The target was the terminase small subunit from an unclassified member of the Caudoviricetes, the tailed phages; the sequence used may represent one domain of the protein.

Target sequence: MEAIERDYPSCVREFVEPVRAIEKYRELYRDIIGAGTQLQYSDRHALGDLAVMIVESEILRGELYEKGDAMEVNGDKGNVVTKKNPARDALEKLRPKIHAMMREFKMTPGSRKSVITNPGSSGSSLDAEFEDF

The site comprised helical residues R6, R13, E14, P18, V19, R20, I22, E23 and R26 and loop residues Y8, V16 and E17, a mixture of nonpolar and charged side chains. The binder, an 80-residue miniprotein, faced it with its first two helices.

Starting binder: GKEELEQALADAKNGLREYRSFMSPILRFLFKALKDEEDKGMAKFIKETIDNAVDSYFEVRGKFKDAIDALKEAIAEADQ

None of the binders was made or assayed, so all structures and effects on binding are predictions. Each round edited the parent sequence, meaning the best design up to that point, and was compared with it.

Round 1 combined R to F at position 20, L to M at position 27, K to N at position 35 and Y to T at position 57, and the modelled interaction got much weaker. Binder F20 and T57 still touched target V19 but lacked the former salt bridge and hydrogen bond to target E23. Binder M27 lost target P18, and binder N35 lost the salt bridge to target E14. Binder D55 gained one with target R26, evidently too little compensation. No single edit could be blamed, and none was kept.

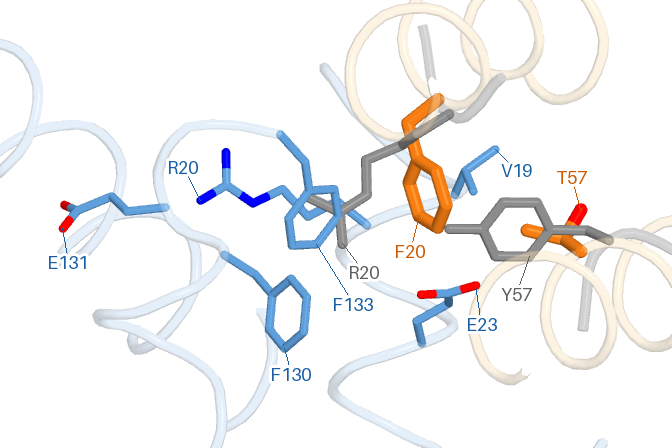
R to F at position 20 and Y to T at position 57 near target V19, R20 and E23, with old side chains gray, new ones orange and target residues blue. Each close-up shows one of several predicted models, with close polar atoms joined by dashes; only those that persist from model to model count as bonds in the text.

In round 2, S to N at position 24 was predicted to be advantageous. The serine, in helix 1, had only grazed target V16 through V19. Asparagine rested against target E17, P18 and V19 and hydrogen-bonded to the V19 backbone, probably because its amide reached further than the short hydroxyl. Binder R20 also no longer lay close to the like-charged target R20. This variant became the parent sequence.

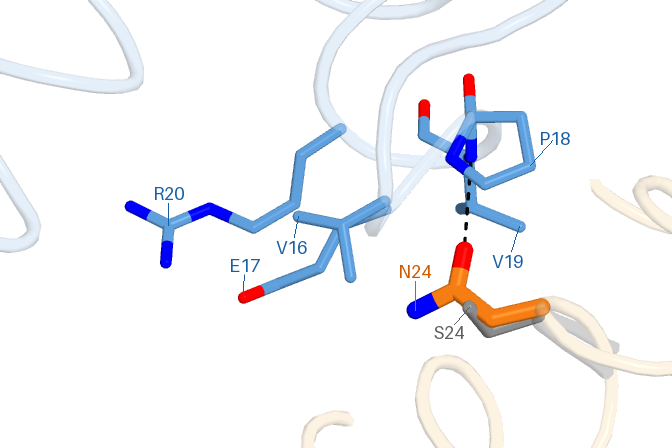
S to N at position 24, beside target V16, E17, P18 and V19.

Round 3 introduced L to I at position 27, F to I at position 31, K to I at position 35 and Y to K at position 57, a set predicted to be severely damaging. No reliable binding arrangement emerged. The replaced residues had covered target Y8, R13, P18, V19 and I22 and bonded to target E14 and E23, so much of the interface changed at once. The set was discarded.

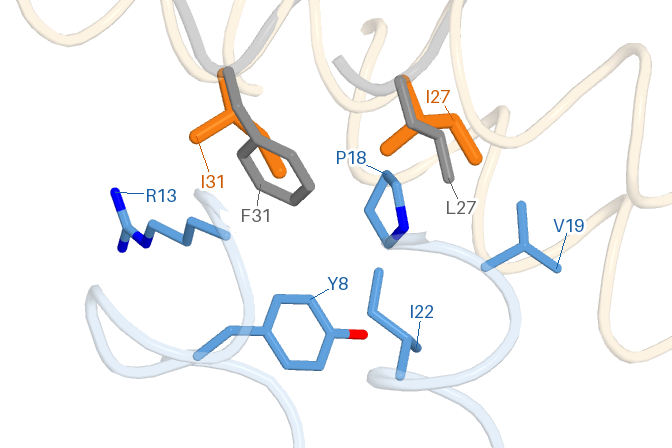
F to I at position 31 and L to I at position 27, overlaid on the parent pose near target Y8, P18, V19 and I22.

Round 4 made Y to K at position 57 alone, and the modelled interaction became far weaker, with no dependable pose. Binder Y57, in helix 2, had lain against target V19 and E23 and hydrogen-bonded to the latter. Lysine could in principle pair with that glutamate, but its flexible chain presumably made a poor substitute for the ring. Tyrosine stayed.

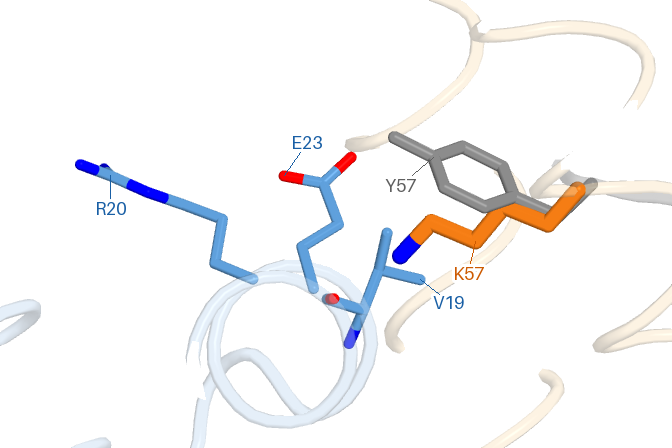
Y to K at position 57, overlaid on the parent pose near target V19 and E23.

In round 5, R to Y at position 20 was predicted to be tolerated. The arginine, in helix 1, had touched target V19 and formed a salt bridge with target E23. Tyrosine kept the V19 contact, added one with target R20 and hydrogen-bonded to target E17, apparently trading one acidic partner for another. With no clear gain, the parent sequence stood.

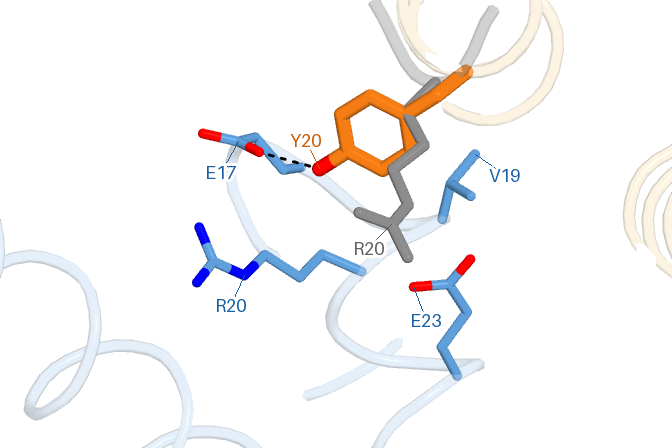
R to Y at position 20, among target E17, V19, R20 and E23.

Round 6 changed F to Y at position 31, which was predicted to be highly damaging. Binder F31, in helix 1, had nestled among target Y8, R13, P18 and I22, whereas tyrosine retained only R13. The added hydroxyl probably found neither room nor a partner in this largely nonpolar recess. Elsewhere, binder R28 met target V16, and binder R20 again approached target R20. The edit was dropped.

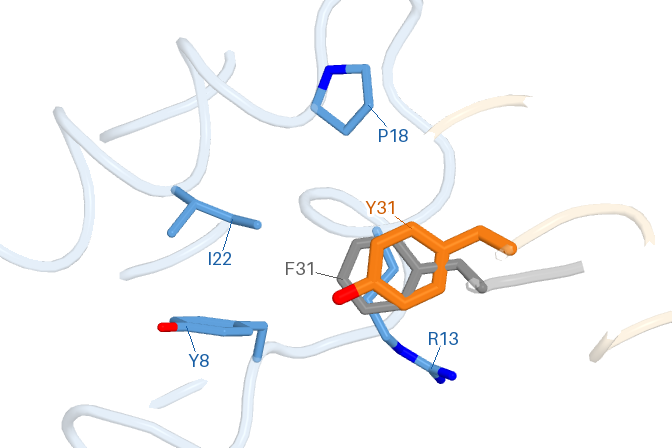
F to Y at position 31, with target Y8, R13, P18 and I22.

Round 7 brought together A to R at position 8, S to A at position 21, F to L at position 22 and V to T at position 60, and the modelled interaction was essentially unchanged. None of these helical positions engaged the target consistently before or after, which probably explained the indifference. The edits were not retained.

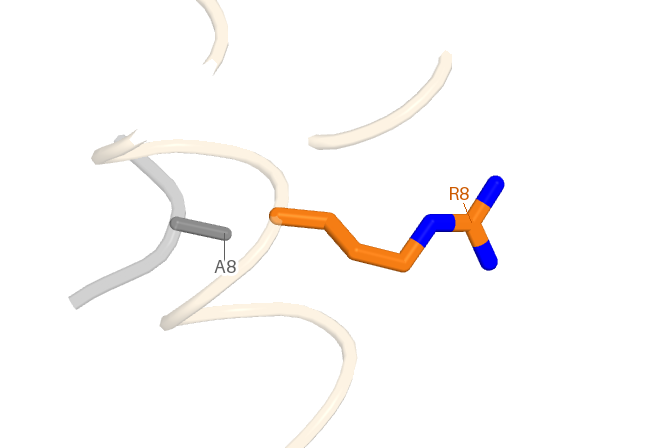
A to R at position 8, with no target residue near enough to be drawn.

With F to V at position 31 in round 8, the modelled interaction got much weaker, and the binder could not be placed with confidence. Valine was likely too short to span target Y8, R13, P18 and I22. Together with the tyrosine result, this suggested that both the size and the nonpolar edge of phenylalanine mattered, and it remained in place.

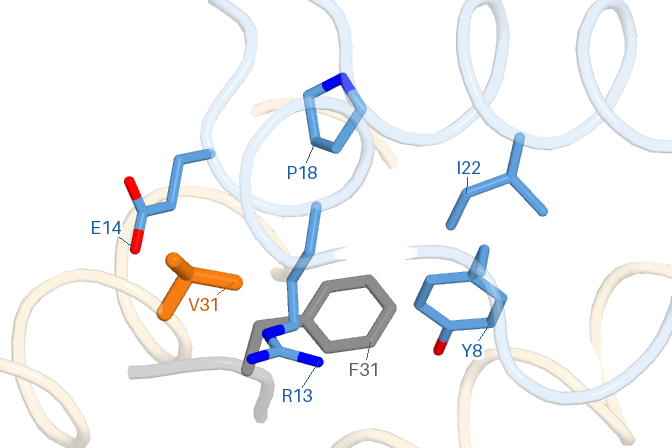
F to V at position 31, overlaid on the parent pose near target Y8, R13, P18 and I22.

Round 9 exchanged G to S at position 1, an edit predicted to be tolerated. Neither residue at the binder's N-terminus made a lasting contact with the target, and the parent sequence was unchanged.

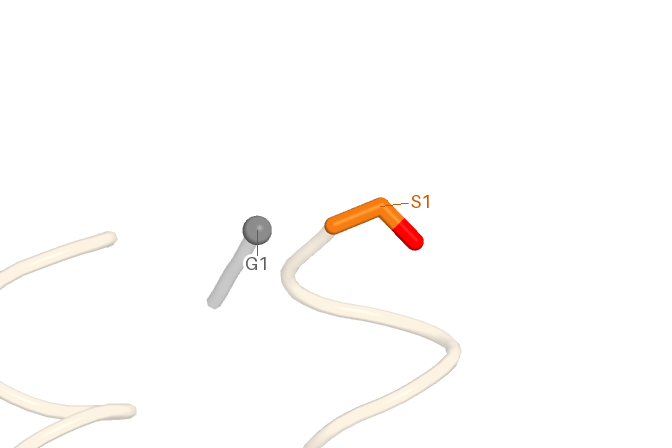
G to S at position 1, with no target residue close enough to appear.

Round 10 comprised N to E at position 24, L to M at position 34, K to P at position 47 and V to T at position 54, together predicted to be severely damaging. No trustworthy pose was obtained. Binder N24 had bonded to the target V19 backbone, binder L34 had skimmed target R13, binder K47 had paired with target E2, and binder V54 had rested on target I22. An acid beside target E17, a proline within helix 2 and a hydroxyl against I22 were all plausible, unseparated causes. All were discarded.

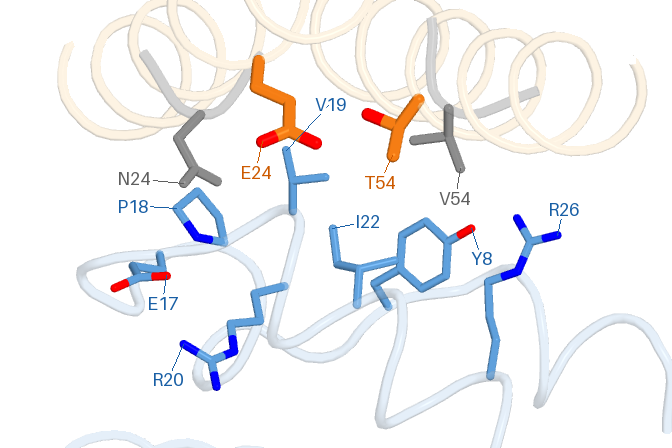
N to E at position 24 and V to T at position 54, near target E17, P18, V19 and I22.

In round 11, R to Q at position 20 left the modelled interaction about as strong as before. Glutamine stayed against target V19 and replaced the salt bridge to target E23 with a hydrogen bond, suggesting that a neutral donor could stand in for the positive charge. It was not adopted.

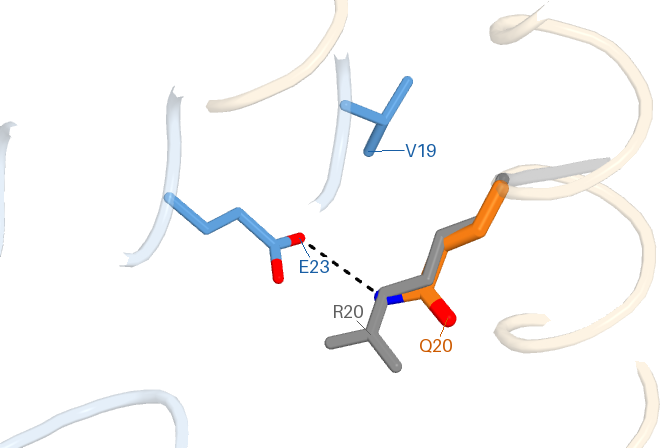
R to Q at position 20 beside target V19 and E23, with the parent binder overlaid on the new pose.

Round 12 made L to I at position 27, and the modelled interaction got substantially weaker. Both isomers contacted target P18 and V19 from helix 1. However, binder N24 lost its contact with P18, and binder R20 moved near target R20. The altered shape may have disturbed its neighbors, though these small shifts did not fully explain so large a loss. Leucine was kept.

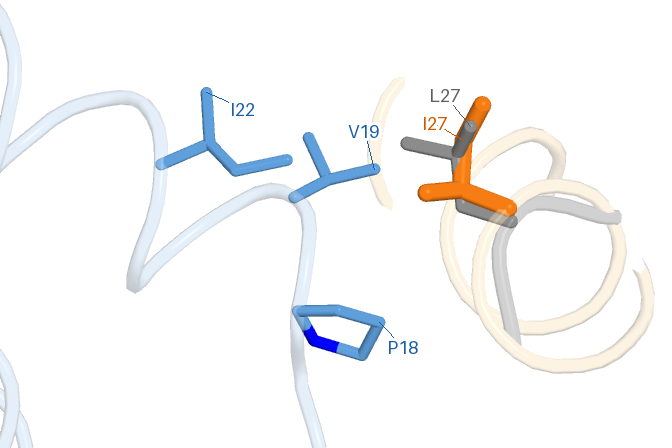
L to I at position 27 near target P18, V19 and I22, with the parent binder overlaid on the new pose.

In round 13, R to L at position 20 was predicted to be damaging. Leucine touched target V19 and R20 but could bond to neither target E17 nor E23. Since tyrosine and glutamine had each reached one of these acids, nonpolar contact alone seemed insufficient here. The edit was set aside.

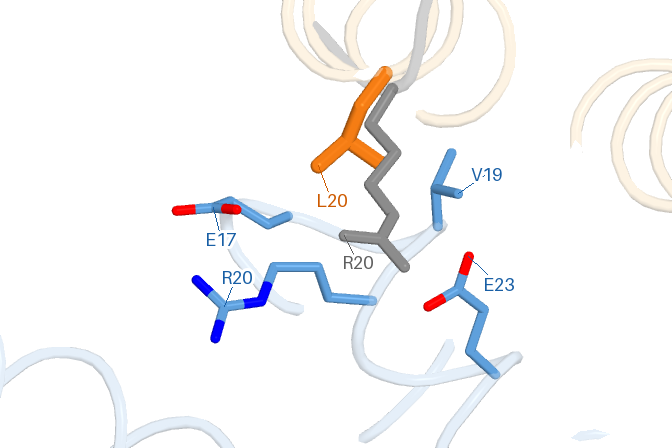
R to L at position 20, with target E17, V19, R20 and E23.

Round 14 substituted R to E at position 20, and the modelled interaction got weaker. Glutamate kept the contact with target V19 but gave up the salt bridge and placed a negative charge near target E17, where repulsion was likely. Binder Y57 also lost its hold on target E23, while binder D55 gained a salt bridge with target R26. The parent sequence kept its arginine.

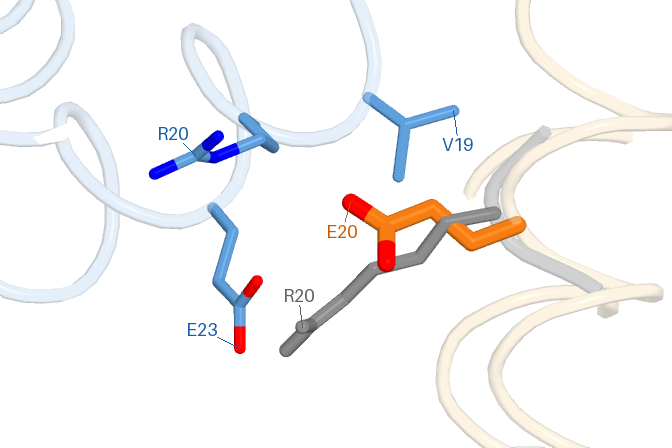
R to E at position 20, near target V19, R20 and E23.

Round 15 joined M to Y at position 23, L to F at position 34, D to N at position 55 and Y to V at position 57, and was predicted to be very damaging. The complex had no reliable pose. Larger rings replaced binder residues that had only brushed target V19 and R13, while the charge pairing with target R6 and the hydroxyl bonding to target E23 were removed. Crowding or lost bonds could have been responsible, and nothing was carried forward.

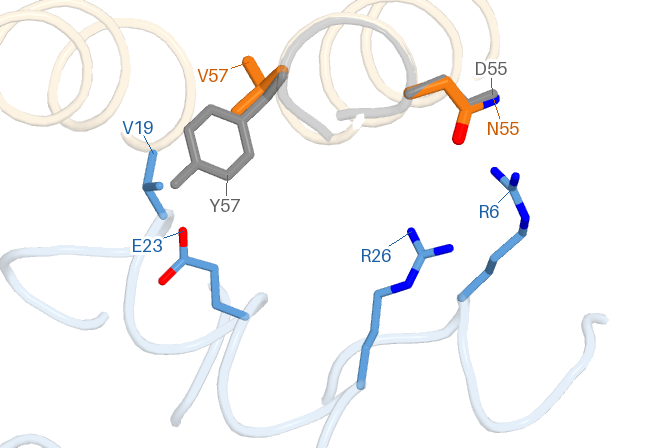
Y to V at position 57 and D to N at position 55, overlaid on the parent pose near target R6, V19, E23 and R26.

In round 16, F to K at position 58 was predicted to be strongly damaging, leaving no convincing pose. Binder F58, in helix 2, had spread across target I22, E23 and R26. Lysine offered less nonpolar surface and would have brought positive charge near R26, either of which might explain the loss. Phenylalanine was retained.

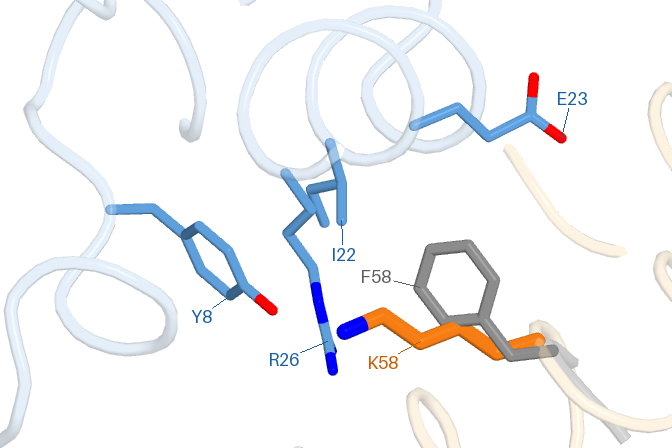
F to K at position 58, overlaid on the parent pose near target I22, E23 and R26.

Round 17 combined L to Y at position 16, R to Y at position 20, P to A at position 25 and E to D at position 38, and the modelled interaction got stronger. Binder Y20 hydrogen-bonded to target E17 instead of pairing with E23, and still touched target V19. Binder Y16 lightly met target E23, which leucine had not, while binder R61 lost its packing there but kept the salt bridge. Binder positions 25 and 38 made no persistent target contact, although removing a proline may have steadied helix 1. Y20 alone had been neutral, so the gain probably involved the other edits, but none could be singled out. All four entered the parent sequence.

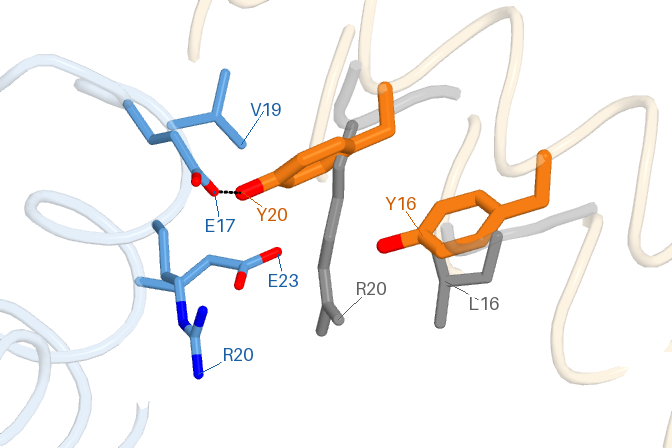
R to Y at position 20 and L to Y at position 16, near target E17, V19, R20 and E23.

Round 18 introduced N to H at position 24, R to E at position 28, K to L at position 35 and D to E at position 51, and the modelled interaction got far weaker. No credible pose remained. Binder N24 and R28 had hydrogen-bonded to the backbone of target V19 and V16, binder K35 had paired with target E14, and binder D51 had only grazed target R6. Replacing several polar anchors while adding negative charge near an acidic stretch was a plausible cause. The set was rejected.

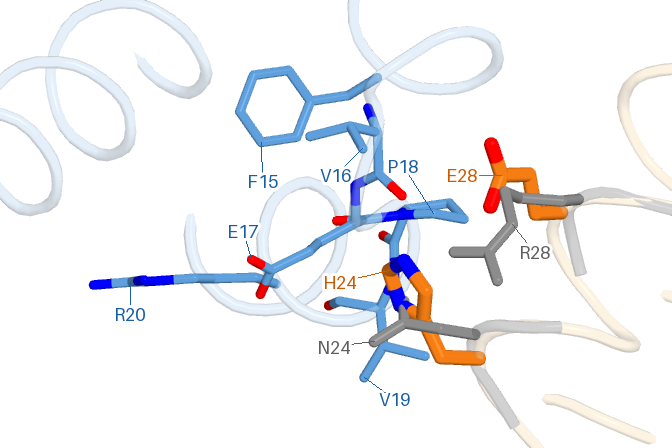
N to H at position 24 and R to E at position 28, overlaid on the parent pose near target V16, E17, P18 and V19.

Round 19 made M to L at position 23, N to Q at position 24, L to V at position 27 and Y to D at position 57, together predicted to be tolerated. The binder shifted on the target. Binder Q24 preserved the backbone bond to target V19, binder L23 pressed more closely on V19, and binder V27 still met target P18 and V19. Binder D57 sat near the like-charged target E23, and binder F58 left target I22 and E23. Meanwhile, binder Y20 moved its hydrogen bond from target E17 to E23 and touched target R20, and binder K47 reached target Y8. This rearrangement may have offset the losses, showing that the demands on positions 27 and 57 depended on context. The parent sequence was retained.

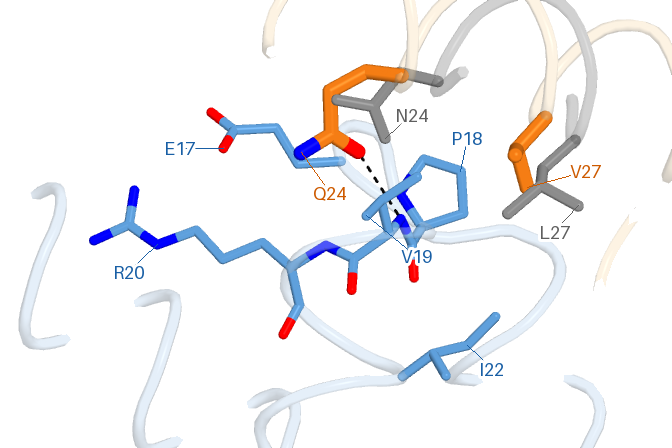
N to Q at position 24 and L to V at position 27, beside target E17, P18 and V19.

The best design overall came from round 17 and carried Y16, Y20, N24, A25 and D38. Its interface was modelled with confidence, and its predicted binding was far better than that of the starting binder.

Final binder: GKEELEQALADAKNGYREYYSFMNAILRFLFKALKDEDDKGMAKFIKETIDNAVDSYFEVRGKFKDAIDALKEAIAEADQ

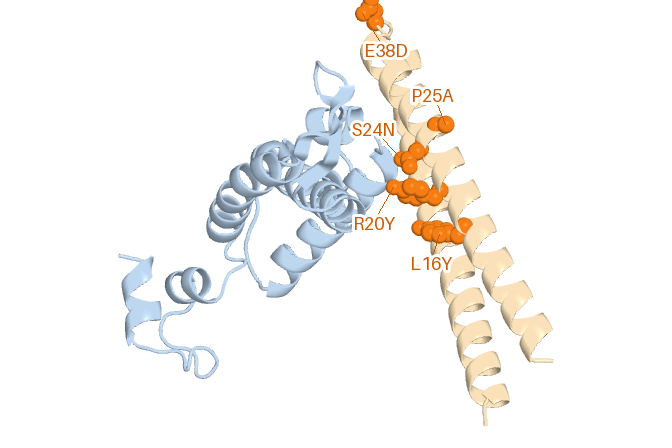
The whole final complex, with the target pale blue, the binder pale orange and side chains differing from the start as orange spheres.

Overall, the predictions favored nonpolar cover over target P18, V19 and I22, surrounded by polar bonds. Binder L27, F31, V54, Y57 and F58 supplied that cover, with phenylalanine preferred at positions 31 and 58 and Y57 also bonding to target E23. Binder position 24 favored an amide reaching the target V19 backbone, and position 20 a hydrogen-bond donor for target E17 or E23, whether arginine, glutamine or tyrosine. Around the edge, binder K35, D55 and R61 paired with target E14, R6 and E23, and binder R28 and K47 bonded to the backbone of target V16 and R6, although none of these was edited alone.

The predictions argued against leucine or glutamate at binder position 20, isoleucine at 27, tyrosine or valine at 31, and lysine at 57 or 58. Replacing L27 or Y57 was tolerated only alongside other edits and a shifted pose, so the modelled results favored preserving this core and its shape, even against seemingly conservative substitutions.